Interviewer: The target is ferredoxin: MTYVVTDNCIACKYTDCVEVCPVDCFYEGENMLVIHPDECIDCGVCEPECPADAIRPDTEPDMEKWVEFNRKYSEAWPVIITKKDQLPDAEERDGEQGKLEKYFSEAPGEGG

The starting design is a 64-residue minibinder: DVENMSRRERVRLNLEIMRMIKIIVRAVRRAIRGKSEAERRRIRRELREDVRELVREIKRILGL

How does it sit?

Designer: Two helices lie against the target's loops. On the first, binder L15, M18 and I21 cover a nonpolar patch of target V20, P22, C43 and V45, while binder K22, R26 and R29 form salt bridges with target D24. The second runs along target E39 to C43. These structures and all effects on binding are computed, so they are presumably sensible guesses, but they are not measurements.

Interviewer: What does the edit L15F do?

Designer: Binder L15 rests on target V20 and V45. With phenylalanine, the candidate is predicted to bind more weakly. It has no reliable pose, perhaps because the ring is too bulky here.

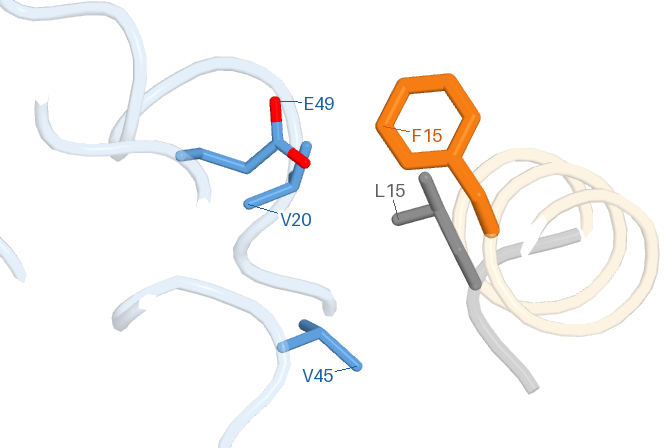
L15F is shown with the old side chain gray, the new one orange, and target V20, V45 and E49 blue. Throughout, dashed lines are the polar contacts of just the one model drawn; the text counts only contacts that most of the models share.

Interviewer: And I21K?

Designer: Binder I21 touches target P22. Computed binding goes down sharply. No convincing placement emerges; burying a charge against proline is probably costly.

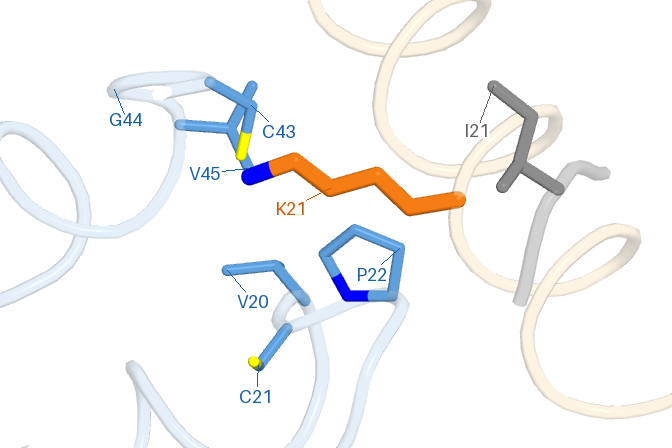
I21K is overlaid on the earlier pose, near target P22, C43 and V45.

Interviewer: What about R19L?

Designer: Binder R19 has no lasting target contact. The edit is computed to be favorable, so this candidate becomes the template, the design that further edits build on. Leucine meets target V20, probably extending the nonpolar contact.

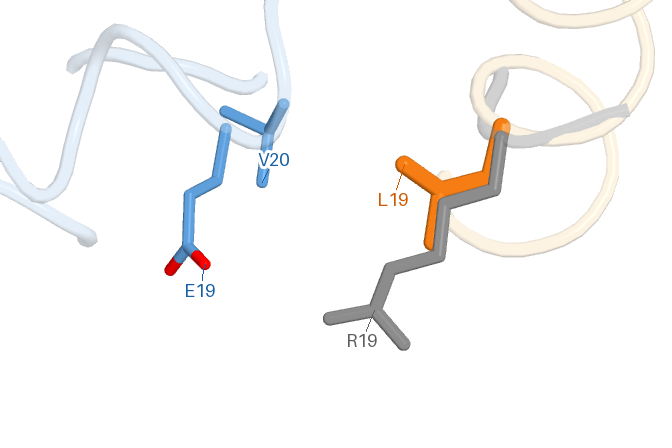
R19L appears beside target E19 and V20.

Interviewer: How does K22F fare?

Designer: Binder K22 hydrogen-bonds to the backbone of target V18 and C21, lies against C21 and P22, and pairs with D24. Predicted binding is far weaker, and the pose is uncertain. A ring supplies neither the charge nor the hydrogen bonds, which likely matters.

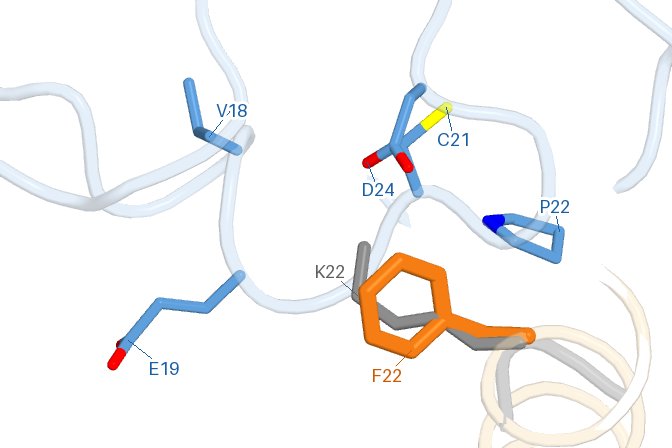
K22F is overlaid on the earlier pose, near target V18, C21, P22 and D24.

Interviewer: What happens with L15G?

Designer: The binder's leucine covers target V20 and V45. Computed binding drops steeply, leaving no dependable pose. Glycine removes the side chain and may also loosen the helix. Taken with phenylalanine, this suggests a spot sized for leucine.

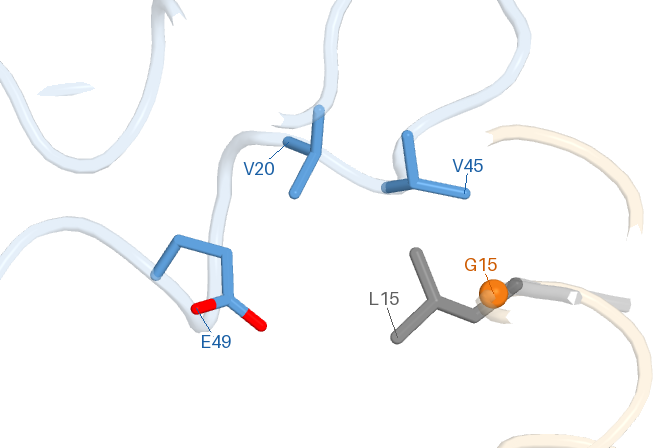
L15G is drawn with target V20, V45 and E49.

Interviewer: And M18L?

Designer: Binder M18 lies across target C43 and V45. The edit is computed to be strongly unfavorable. The binder's placement becomes unclear; shorter, branched leucine may not reach where methionine does.

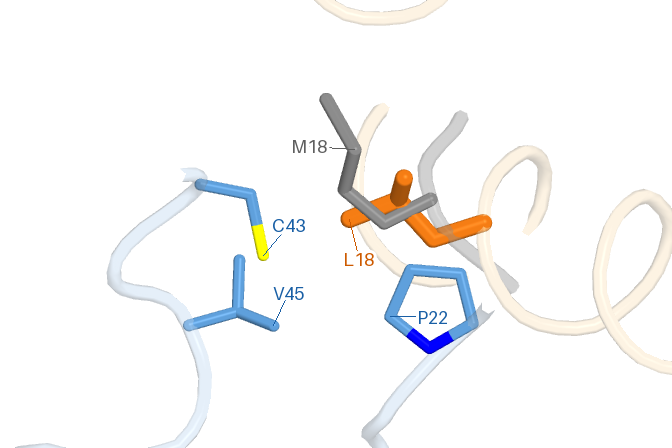
M18L is shown near target P22, C43 and V45.

Interviewer: What about V51L, on the second helix?

Designer: Binder V51 touches target I41. This candidate is predicted to bind much more tightly and becomes the template. Leucine still meets I41, while binder N14 gains a hydrogen bond to the target C43 backbone and binder K59 a salt bridge with target D42. The longer side chain may seat the helices better.

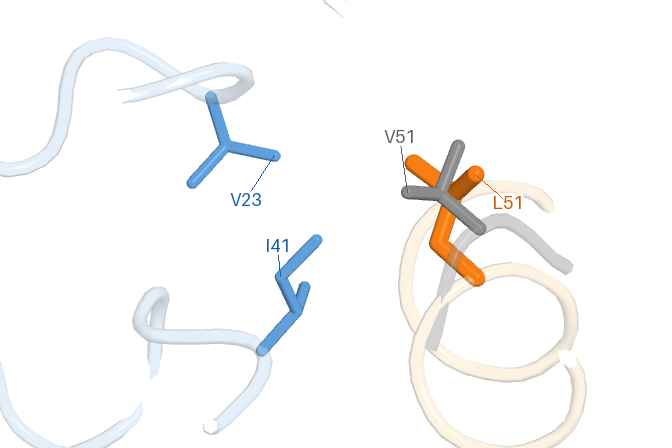
V51L appears with target V23 and I41.

Interviewer: What does R26F do?

Designer: Binder R26 pairs with target D24 and hydrogen-bonds to the target I81 backbone. Computed binding falls a long way. Phenylalanine finds no stable partner, and binder M18 loses a contact with target P22. This acidic site seems to need arginine's charge and hydrogen bonding.

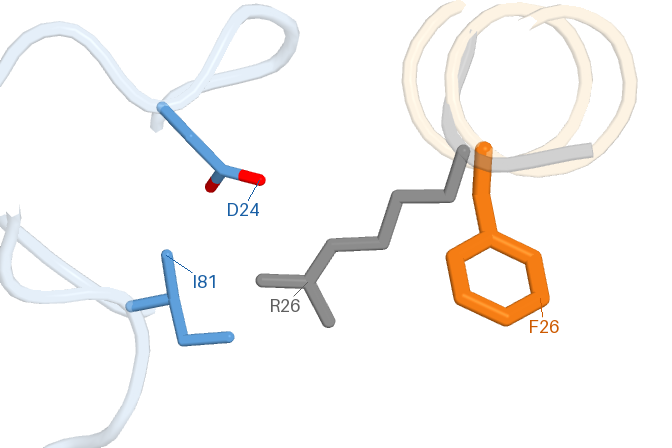
R26F is drawn beside target D24 and I81.

Interviewer: And putting arginine back with L19R?

Designer: Binder L19 sits on target V20. The reversal is predicted to bind more weakly, so leucine stays. Arginine holds no contact, and although binder K22 gains a hydrogen bond to the target E19 backbone, that apparently cannot replace the lost packing.

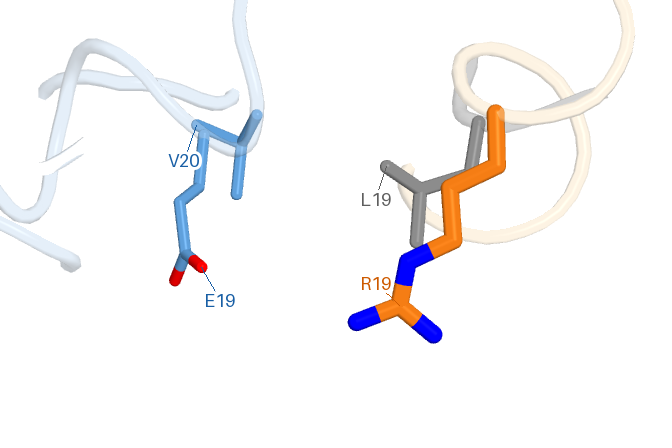
L19R is shown with target E19 and V20.

Interviewer: How about R44M?

Designer: Binder R44, on the second helix, makes no persistent target contact. Computed binding goes up, and the edit joins the template. Methionine makes none either. Binder R48 newly touches target I41, but the contacts do not really explain the gain.

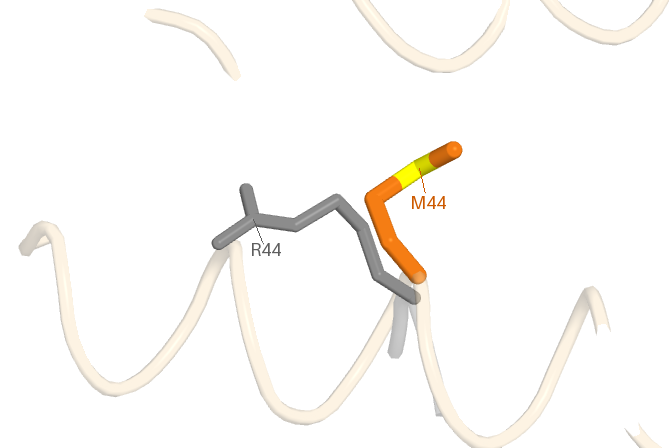
R44M is shown with no target residue near enough to draw.

Interviewer: What happens with K22N?

Designer: In this template, binder K22 bonds to the target C21 backbone, touches P22 and pairs with D24. The candidate is predicted to bind far more weakly. Asparagine keeps these partners, but a neutral hydrogen bond replaces the salt bridge. Binder V25 gains target V23, while binder N14, L19 and K59 lose their respective links to target C43, V20 and the D42 side chain. Lysine's charge and reach both probably matter.

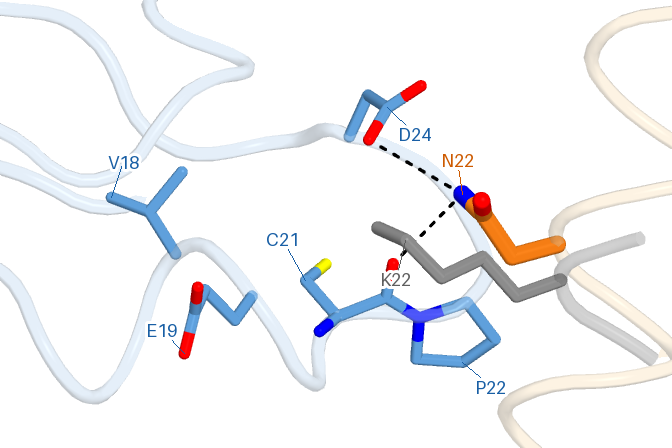
K22N appears among target C21, P22 and D24.

Interviewer: And R48L?

Designer: Binder R48 leans on target E39 and I41. Predicted binding is about unchanged, so the template stands. Leucine touches target V23 and E39, and binder V25 also reaches V23, plausibly an even trade in packing.

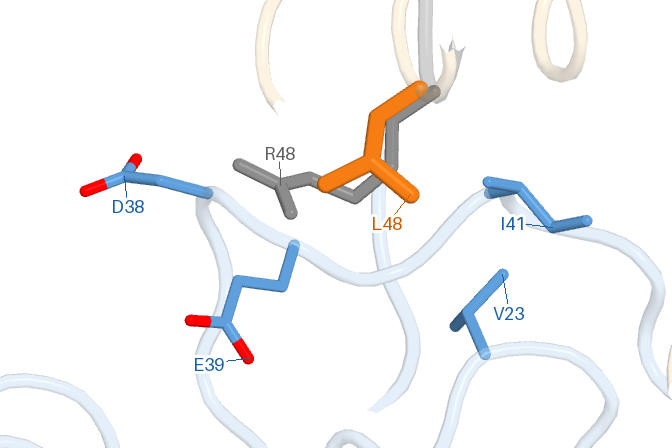
R48L is drawn with target V23, E39 and I41.

Interviewer: What about L19F?

Designer: Binder L19 contacts target V20. This edit is computed to be unfavorable. The ring fails to settle on the target, though binder V25 picks up target V23. Being nonpolar seems insufficient without leucine's shape.

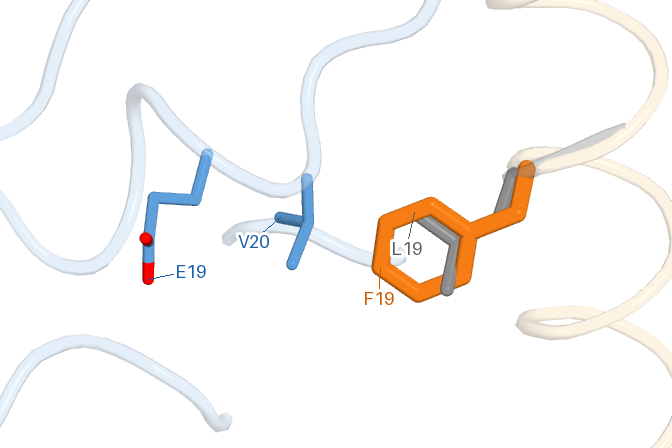
L19F is shown beside target E19 and V20.

Interviewer: How does M18F fare?

Designer: Binder M18 now spans target P22, C43 and V45. Computed binding holds roughly level, and methionine stays. The ring keeps those contacts and adds target I41; binder K59 gains target C43, while binder I21 loses target P22. Phenylalanine may have the reach that leucine lacks.

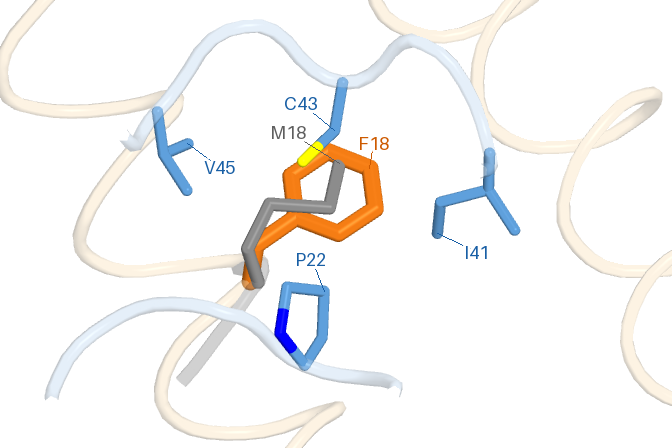
M18F appears among target P22, I41, C43 and V45.

Interviewer: And R52F?

Designer: Binder R52 hydrogen-bonds to the backbone of target D38 and C40 and rests on I41. The candidate is predicted to bind about as tightly, so the template keeps arginine. Phenylalanine lies against target I41 and D42, perhaps offsetting the lost bonds.

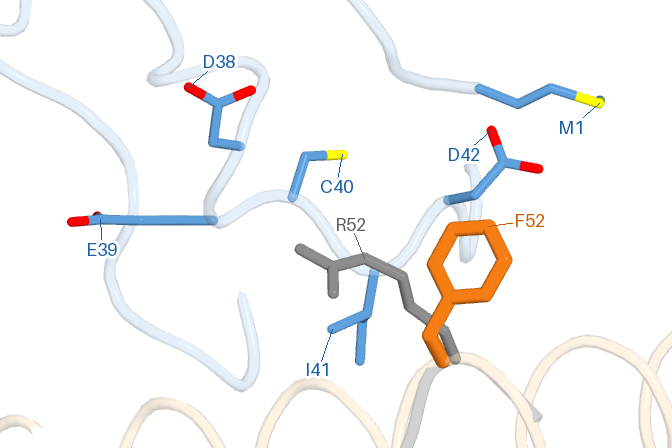
R52F is drawn along target D38 to D42.

Interviewer: What does K59M do?

Designer: Binder K59 holds target D42 through a salt bridge and a backbone hydrogen bond. The edit is computed to be roughly neutral and is not kept. Methionine only grazes target C43, and binder N14 loses its bond to that residue. These polar links seem dispensable, perhaps because water competes for them.

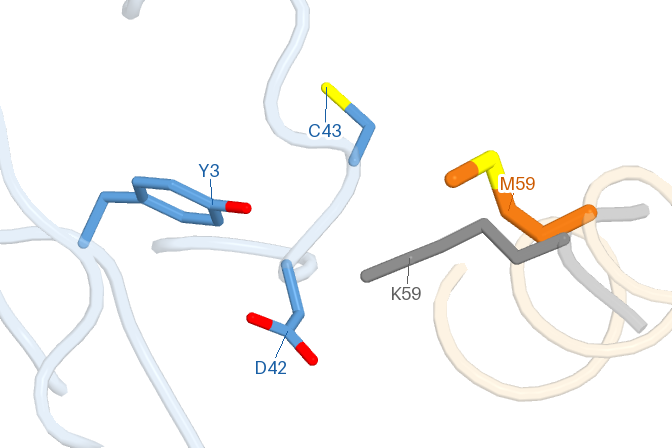
K59M is shown near target Y3, D42 and C43.

Interviewer: What about R52V?

Designer: Again, the binder's arginine meets target D38, C40 and I41. Computed binding hardly moves, leaving the template as it is. Valine keeps only I41, while binder R48 leaves I41 to touch target D38 and bond to its backbone. Arginine, phenylalanine and valine all touch I41, which may be what this position needs.

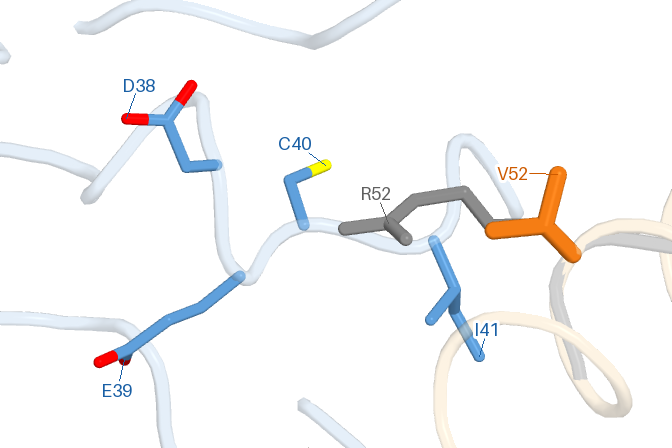
R52V appears beside target D38, C40 and I41.

Interviewer: And K22T?

Designer: Binder K22 engages target C21, P22 and D24. Predicted binding goes down heavily, so lysine stays. Threonine touches target P22 and V45, and the pose shifts. Binder L19, V25 and R26 gain target V45, P22 and E19 respectively, while binder N14, L15 and M18 lose target C43, V20 and P22. A short, neutral side chain probably cannot anchor the helix at D24.

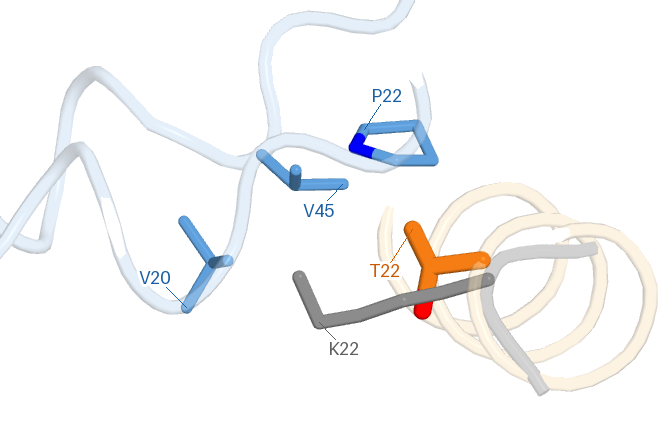
K22T is shown with the old binder overlaid on the new pose, near target V20, P22 and V45.

Interviewer: Which candidate is best overall?

Designer: The one carrying R19L, V51L and R44M, which is predicted to bind much more tightly than the start, with a confidently modelled interface: DVENMSRRERVRLNLEIMLMIKIIVRAVRRAIRGKSEAERRRIMRELREDLRELVREIKRILGL

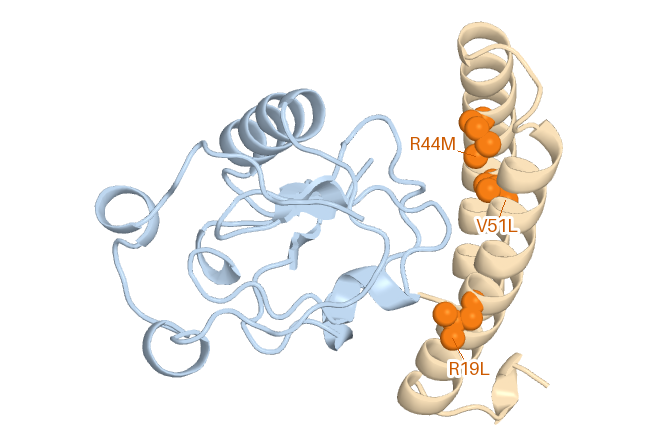
The whole final complex shows the target in pale blue, the binder in pale orange, and side chains that differ from the start as orange spheres.

Interviewer: So what does this target want from a binder?

Designer: The predictions favor long, positive side chains around target D24, especially binder K22 and R26, which also bond to the target backbone. Binder R29 joins them, though no edit tests it. Over target V20, P22, C43 and V45, they favor well-fitted nonpolar groups: leucine at binder 15 and 19, isoleucine at 21, and methionine or phenylalanine at 18. Against target I41, leucine is strongly preferred to valine at binder 51. Methionine is favored at binder 44 for unclear reasons, while 48, 52 and 59 tolerate the nonpolar replacements tried.

In the binder, the predictions argue against removing the charge at 22 or 26, placing a positive charge at 19 or 21, or using phenylalanine at 15 or 19, glycine at 15, or leucine at 18.